# Reading the interface of an SRPBCC-targeting minibinder

The target is a bacterial SRPBCC domain-containing protein.

Target sequence: MSAVDKMKVEILDRKIVFTRMFDAPRQLVWDAFTRKEHLLEWWGPHGFTNKDCNVDMRRGGKFTITMVGPDGGEYPCLFIFEEIVPIEKLVWMDKVIEGDFWGPGGPPPDSRITLLLEEIGGRTKMTTITEFETNDGRDKIVAMGATEGWAQSFERLDELLKK

Starting binder: SEAFERLIRFIKYLLKKVKNEKLKKLLKELIELVKKFDKGGEVDKEEIFDLMIEVYKEYKKDKDTKKNNSFLYFVLKMLYKAIKYSN

Folding the sequences together gives this model.
């Protein structure tokens, strides 16, 4: 049974739903998403490294991390937790990077992401739900490689979980 | 802006690594449209988005660059957001 058979992408009204199995207990997957030592290792696209991670694990708390690209570019990320159900569910808003990064036009609107974890026979079924303002915006992001990008990022997570 | 300057540098970084002549041409065109947009020039946002989609399609075909799809997607996503929500 190949790892590819464990992956599923669904396009729904103003949403993308990604489902993937991991050969790890749910607690380990939860730790990988919630502890800075793990996020520093696996977060972001292949070829990026991470620094300056902080995770305030509470409703309204901030998750911050700075991704460093292969060209040396720094990309600070900011997320605000909306809902936390330990080992089962995280909901966060992908917030604006603070400061002058976005210029005078201001920050883009927030995106809501829901993570669901279900333990099945010692393995973890992970479901992510990304919400978009419009179906057109979702379609453009998919056409620019969103599903391939998520698949690669989750390969980094899988590599972490096998250690 | 700093965002557009950084993202253009990323595209230039990719341009140096790409062997595919069609992709090089698309990336150069993307750089010029983004520069014009950043300077306040009259550029149709949908034209930029269509070009970004074409860049991804051509990049995906190139097996030598396939391992960097996640990297390109990140750059395109950031560009999309920066352009979509600009004046």
């Amino acid at each position: 049974m190949s790892a590819v058979d464990k992956m599923k992408v669904e396009i729904l009204d103003r949403k993308i739903v990604f489902t993937r199995m991991f050969d790890a207990p749910r607690q380990l997957v939860w730790d990988a998403f919630t502890r800075k030592e793990h996020l520093l290792e696996w977060w972001g696209p292949h070829g990026f490294t991470n620094k300056d991670c902080n995770v305030d694990m509470r409703r309204g708390g901030k998750f911050t991390i700075t991704m460093v690209g292969p060209d040396g570019g720094e990309y600070p990320c900011l997320f605000i937790f909306e809902e936390i159900v330990p080992i089962e569910k995280l909901v966060w808003m992908d917030k604006v990077i603070e400061g002058d990064f976005w210029g005078p036009g201001g920050p883009p609107p927030d995106s809501r992401i829901t993570l669901l974890l279900e333990e099945i026979g010692g393995r973890t079924k992970m479901t992510t739900i990304t919400e978009f303002e419009t179906n057109d915006g979702r379609d453009k992001i998919v056409a620019m490689g969103a599903t391939e990008g998520w698949a690669q990022s989750f390969e980094r997570l899988d590599e972490l979980l096998k250690k | 802006s700093e965002a557009f300057e950084r993202l253009i540098r990323f595209i230039k970084y990719l341009l140096k690594k790409v062997k595919n002549e069609k992709l090089k041409k698309l990336l150069k065109e993307l750089i010029e449209l983004v520069k014009k947009f950043d300077k306040g020039g009259e550029v149709d946002k949908e034209e930029i988005f269509d070009l970004m989609i074409e860049v991804y399609k051509e990049y995906k075909k190139d097996k030598d660059t396939k391992k960097n799809n996640s990297f390109l997607y990140f750059v395109l996503k950031m560009l999309y957001k920066a352009i979509k929500y600009s004046n």

All structures and binding changes here are computed predictions, not measurements.

## Helix 3 and other contact sites

In the binder's helix 3, F49 lies against target K140 and M144, and I53 against A143 and M144. Is predicted binding worse or better with F49H+I53V?

Result: Much worse, so the starting design remains the incumbent. Both smaller side chains lose M144, suggesting that this methionine needs hydrophobic cover.

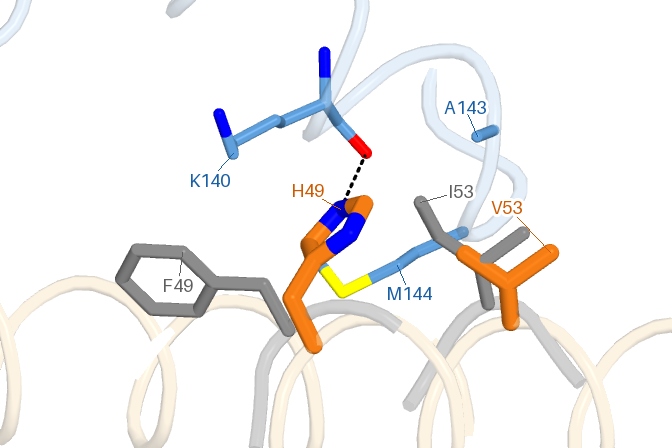
F49H+I53V beside target K140, A143 and M144, with old side chains gray, new ones orange and target residues blue. In every panel, a dashed line is a polar contact in that particular model; some don't hold up in repeat predictions, and the text doesn't count them.

Binder E46 forms a salt bridge with target K140, close to the like-charged D136, while M52 touches M144. Is E46Y+M52I a predicted improvement or regression?

Result: A large regression. The mutant has no reliable pose, so contacts cannot explain it, though tyrosine cannot supply the salt bridge.

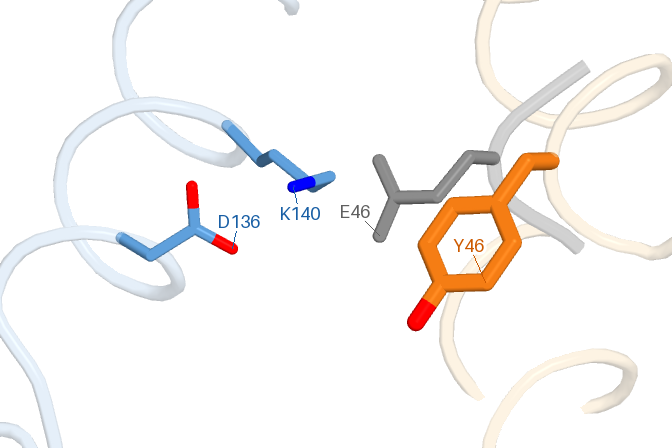
E46Y near target D136 and K140.

Y13 in binder helix 1 meets target P70 and D71. Y56 in helix 3 covers target M144, G145 and E148, hydrogen-bonding to E148. Would Y13W+Y56F be expected to outcompete the incumbent?

Result: Yes, plausibly, and it becomes the incumbent. Both rings keep their partners, though the hydrogen bond goes. That bond appears dispensable, and the larger tryptophan may cover the proline better, but neither mutation is tested alone.

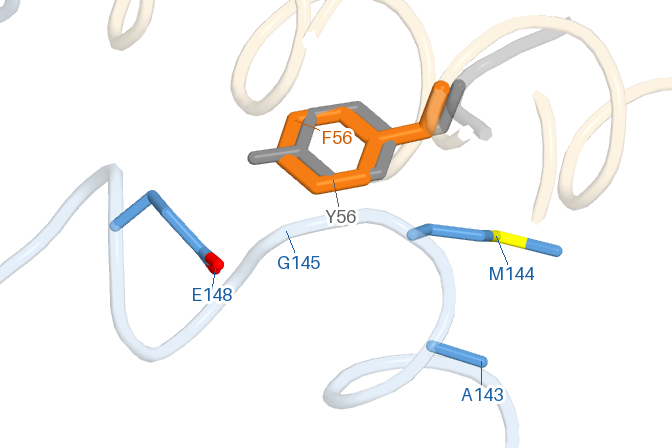
Y56F with target A143, M144, G145 and E148.

Binder M52 touches target M144. S70, in helix 4, nestles against target P45, G149 and Q152, hydrogen-bonding to Q152 and the H46 backbone. Would you expect M52Y+S70Q to loosen the binder's hold?

Result: Yes, the predicted hold is far looser. No dependable pose emerges. Glutamine may be too long for serine's niche, or tyrosine too bulky at 52.

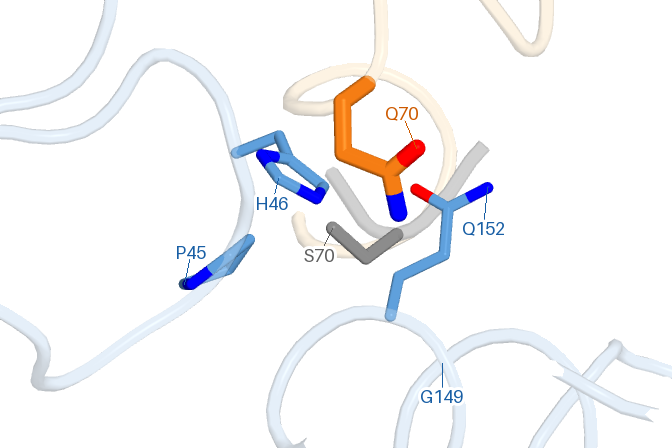
S70Q overlaid on the earlier pose, with target P45, H46, G149 and Q152.

## Along helices 1 and 4

In binder helix 1, A3 touches target F101 and W102 and shares a backbone hydrogen bond with F101. R6 rests on target Y75 and F101. Is A3Y+R6L predicted to be beneficial, detrimental or neutral?

Result: Strongly detrimental. The mutant cannot be placed with confidence, so crowding by tyrosine and loss of arginine's reach are only guesses.

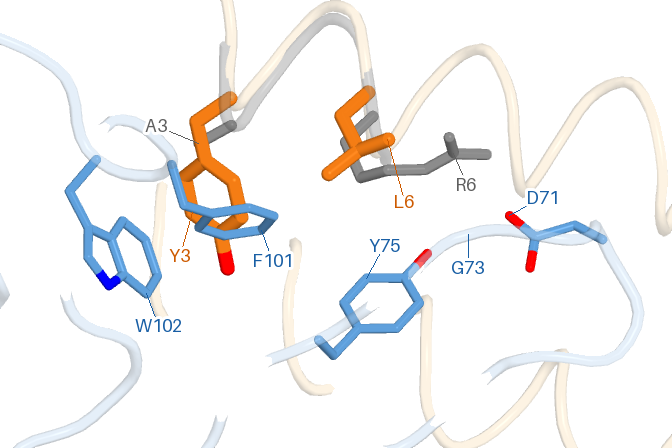
A3Y+R6L overlaid on the earlier pose, with target D71, G73, Y75, F101 and W102.

In binder helix 4, Y80 covers target K140, I141 and M144. Y85 lies on target P108 and P109 and hydrogen-bonds to E133. Briefly, what does Y80S+Y85F do to predicted binding?

Result: It impairs it severely, leaving the pose uncertain. Removing a broad ring at 80, the bonding hydroxyl at 85, or both could be responsible.

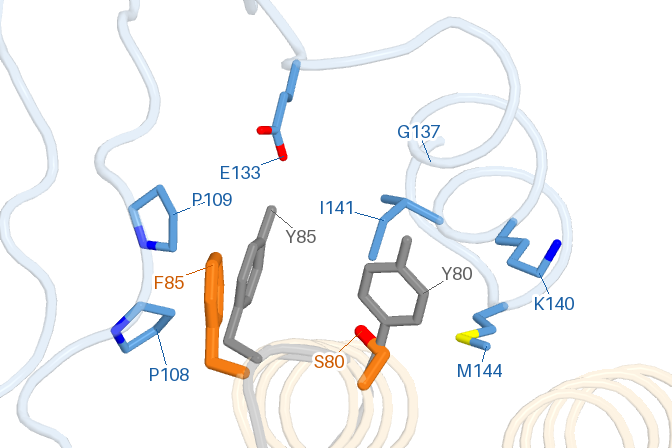
Y80S+Y85F overlaid on the earlier pose, with target P108, P109, E133, G137, K140, I141 and M144.

Binder L7 has no consistent target partner, whereas F74 sits among target P45, F48, M67 and Y75. Is modelled binding worse or better with L7F+F74W?

Result: Neither; it is about the same, and the incumbent stays. F7 grazes target Y75, and W74 keeps P45 while trading its other partners for W150. Binder K81 also swaps target P108 for a salt bridge with D94. Gains and losses may cancel.

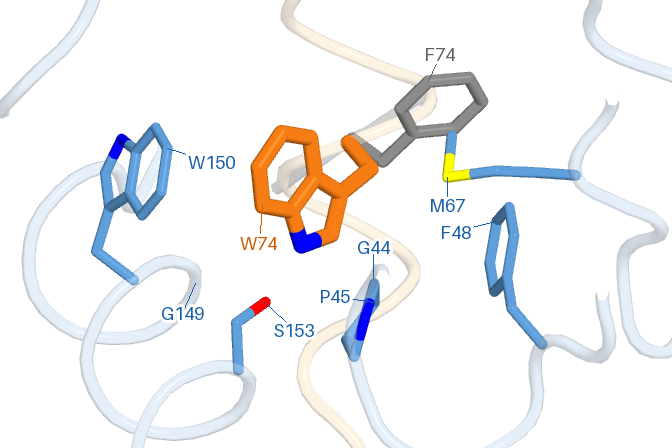
F74W among target G44, P45, F48, M67, G149, W150 and S153.

Binder E2 touches target F101, and the loop residue K66 just brushes target Q152. Is E2K+K66E a computed improvement or regression?

Result: Neither; it performs roughly on par and is not kept. K2 adds a salt bridge with target D100, while E66 still only brushes Q152. A charge pair at the rim may earn little because water competes for it.

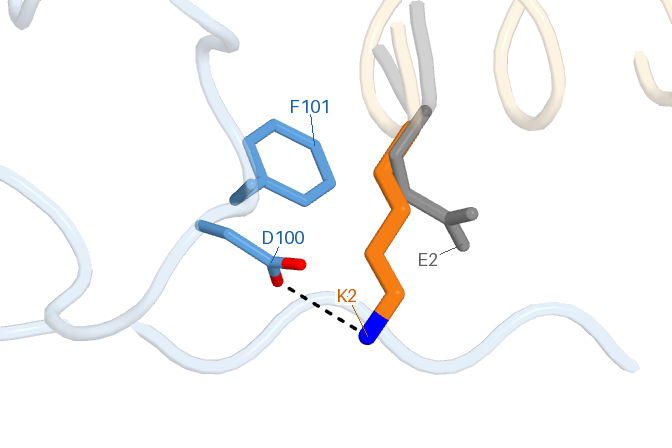
E2K beside target D100 and F101.

## Across helices 3 and 4

Binder F49 covers target K140 and M144, and K81 leans on target P108. Would F49W+K81T be expected to outcompete the incumbent?

Result: No, it would plausibly lose by a wide margin. W49 keeps both partners, while T81 moves to target W102 and hydrogen-bonds to D110. Binder K77 and K84 gain salt bridges, but K77, M78 and Y85 lose packing on target I141, W102 and P109, respectively. The polar gains seem poor compensation for that packing.

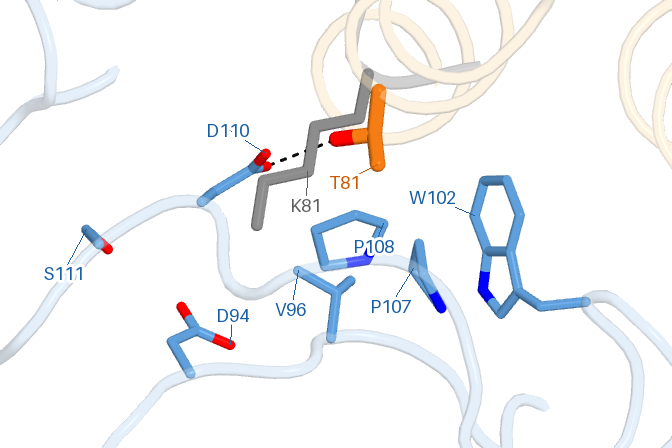
K81T with target D94, V96, W102, P107, P108, D110 and S111.

Binder I53 touches target A143 and M144, while S70 fits beside P45 and G149 and hydrogen-bonds to H46 and Q152. Would you expect I53M+S70W to loosen the hold?

Result: Yes, it is predicted to loosen greatly. M53 adds target K140 to its contacts, but W70 loses G149 and every hydrogen bond serine made. Together with the S70Q mutant, this suggests a site suited to a small polar residue.

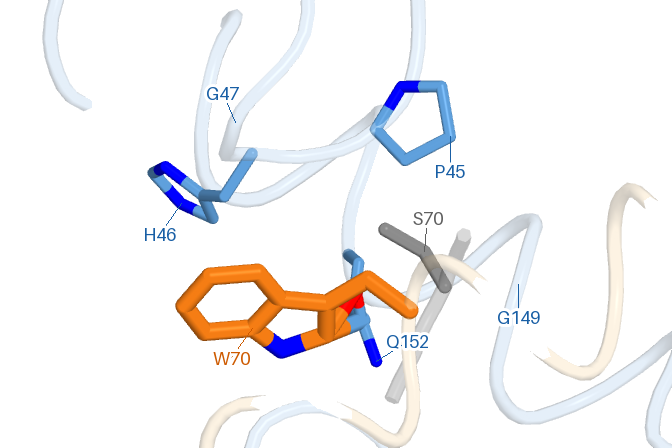
S70W near target P45, H46, G47, G149 and Q152.

Binder K67, in a loop, grazes target H46 and Q152. Y85 rests on target P108 and P109 and bonds to E133. Which predicted label fits K67T+Y85M: beneficial, detrimental or neutral?

Result: Highly detrimental, with no trustworthy pose to explain why. Methionine, like phenylalanine, lacks the hydroxyl that reaches E133, though both replacements come with a second mutation.

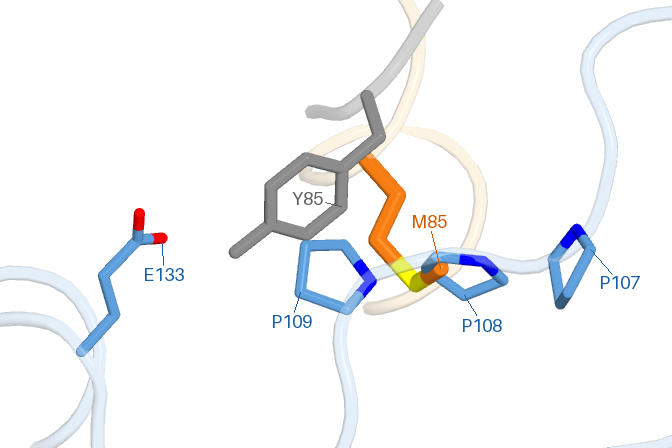
Y85M overlaid on the earlier pose, with target P107, P108, P109 and E133.

Binder E46 pairs with target K140, and F56 spans target M144, G145 and E148. Briefly, how does E46M+F56R affect modelled binding?

Result: It impairs it greatly. M46 touches K140 without a salt bridge, while R56 keeps M144 and G145 and forms one with E148. The new charge pair apparently cannot replace the old one, the aromatic ring, or both.

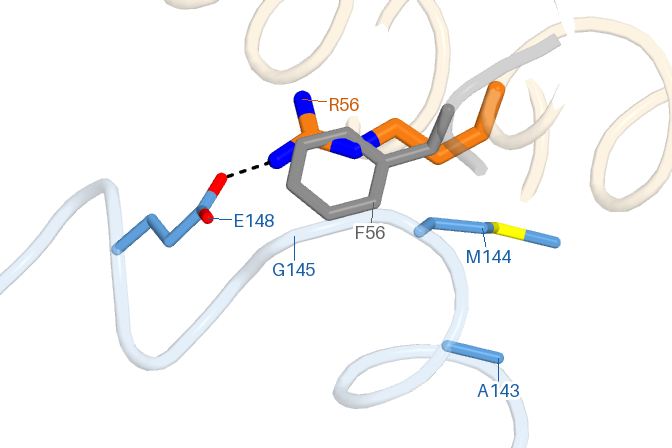
F56R with target A143, M144, G145 and E148.

## The start of helix 4 and the surrounding helices

Binder N69 touches target Q152 and makes a backbone hydrogen bond to it. Y73 lies along target I141, G145, A146 and G149. Is predicted binding worse or better with N69L+Y73F?

Result: Better, and this mutant becomes the incumbent. L69 keeps the backbone bond and adds target E148, while F73 adds W150. Target glycines leave a flat surface that may suit a ring without a hydroxyl, although leucine could also contribute.

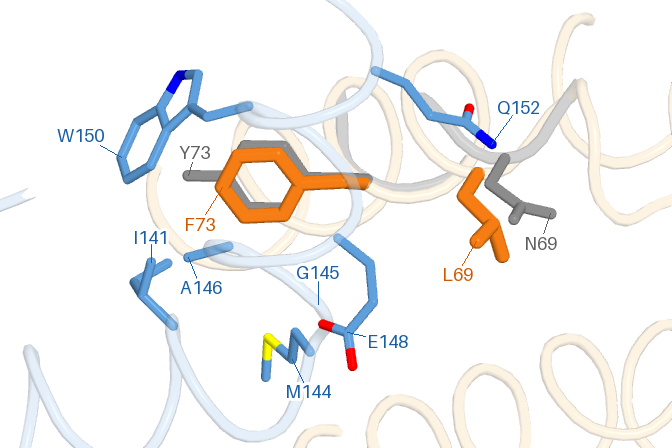
N69L+Y73F with target I141, M144, G145, A146, E148, W150 and Q152.

Binder F10 contacts target F48, D71 and Y75, and F71 contacts target F48 and P70. Is F10L+F71T a predicted improvement or regression?

Result: An improvement, and both mutations are carried forward. L10 settles on target P70 and D71. T71 keeps F48 and hydrogen-bonds to the target's H46 backbone, while binder L69 loses target E148. The new bond or reduced crowding may explain the gain.

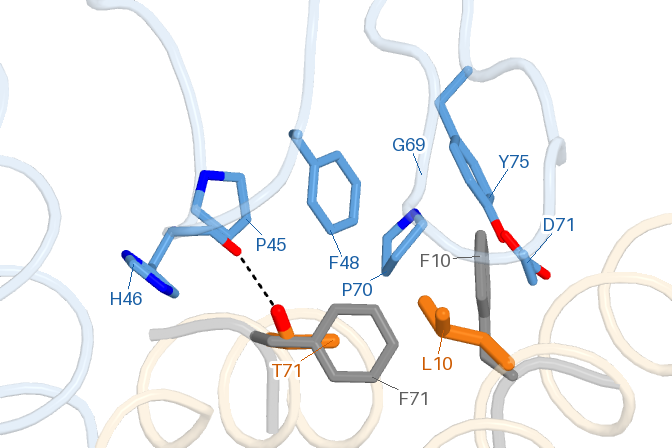
F10L+F71T with target P45, H46, F48, G69, P70, D71 and Y75.

Binder E46 pairs with target K140, and F73 covers target I141, G145, A146, G149 and W150. Would E46N+F73L be expected to outcompete the incumbent?

Result: No, it would plausibly lose heavily. N46 hardly reaches K140, and L73 gains E148 but gives up I141, A146 and W150. Binder K66 and L69 also lose backbone bonds to target Q152. Both the missing charge and the missing ring are likely costs.

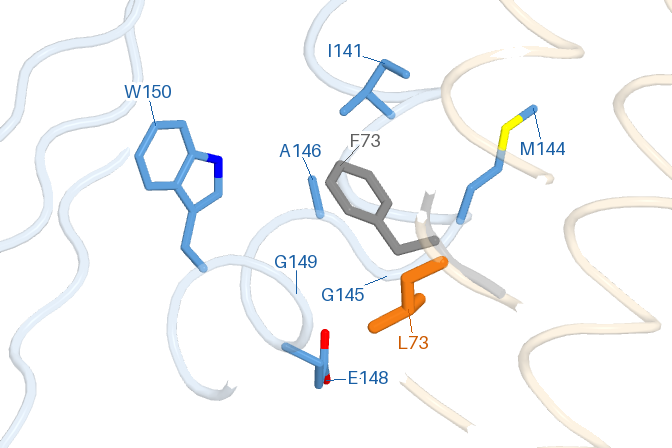
F73L with target I141, M144, G145, A146, E148, G149 and W150.

Binder A3 touches target F101 and W102, and R9 forms a salt bridge with target D71. Would you expect A3D+R9Q to loosen the hold?

Result: No, the predicted hold is about unchanged, and the incumbent stays. D3 leaves W102 but hydrogen-bonds to the backbone of target D100 and F101, while Q9 only skims D71. The new bonds may offset the lost bridge.

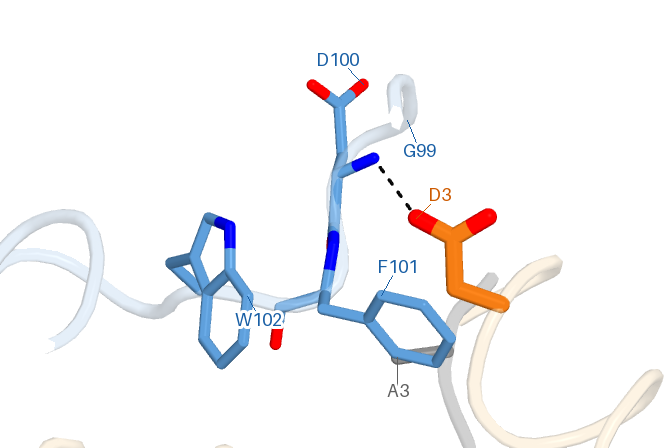
A3D with target G99, D100, F101 and W102.

## The whole interface

The best design carries Y13W+Y56F+N69L+Y73F+F10L+F71T. Its predicted binding is far better than the starting design's, and its interface is modelled with confidence.

Final binder: SEAFERLIRLIKWLLKKVKNEKLKKLLKELIELVKKFDKGGEVDKEEIFDLMIEVFKEYKKDKDTKKNLSTLFFVLKMLYKAIKYSN

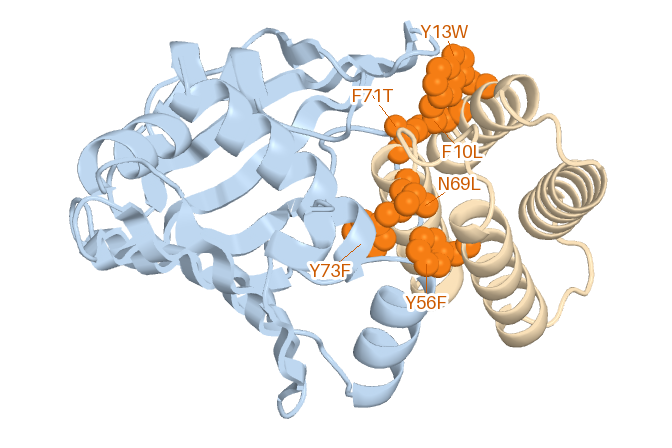
The final complex, with the target pale blue, the binder pale orange and side chains that differ from the start as orange spheres.

Since the mutations come in pairs, preferences at single positions are inferences. The predictions favor hydrophobic cover of the target helix around I141, M144 and G145, supplied by binder F49, M52, I53, F56, F73 and Y80, with phenylalanine especially suitable at 56 and 73.

Near the target's P45–F48 loop and Q152, they favor small hydrogen-bonding residues at binder positions 70 and 71, flanked by leucine at 69 and an aromatic at 74. Binder L10 and W13 suit target P70 and D71. The predictions also favor keeping binder E46 opposite target K140, and binder Y85 for its ring on P108 and P109 and its hydroxyl at E133.

They argue against bulk at 70, uncovering target M144, replacing the rings at 56, 73 or 80 with non-aromatic side chains, and trading packing for extra salt bridges.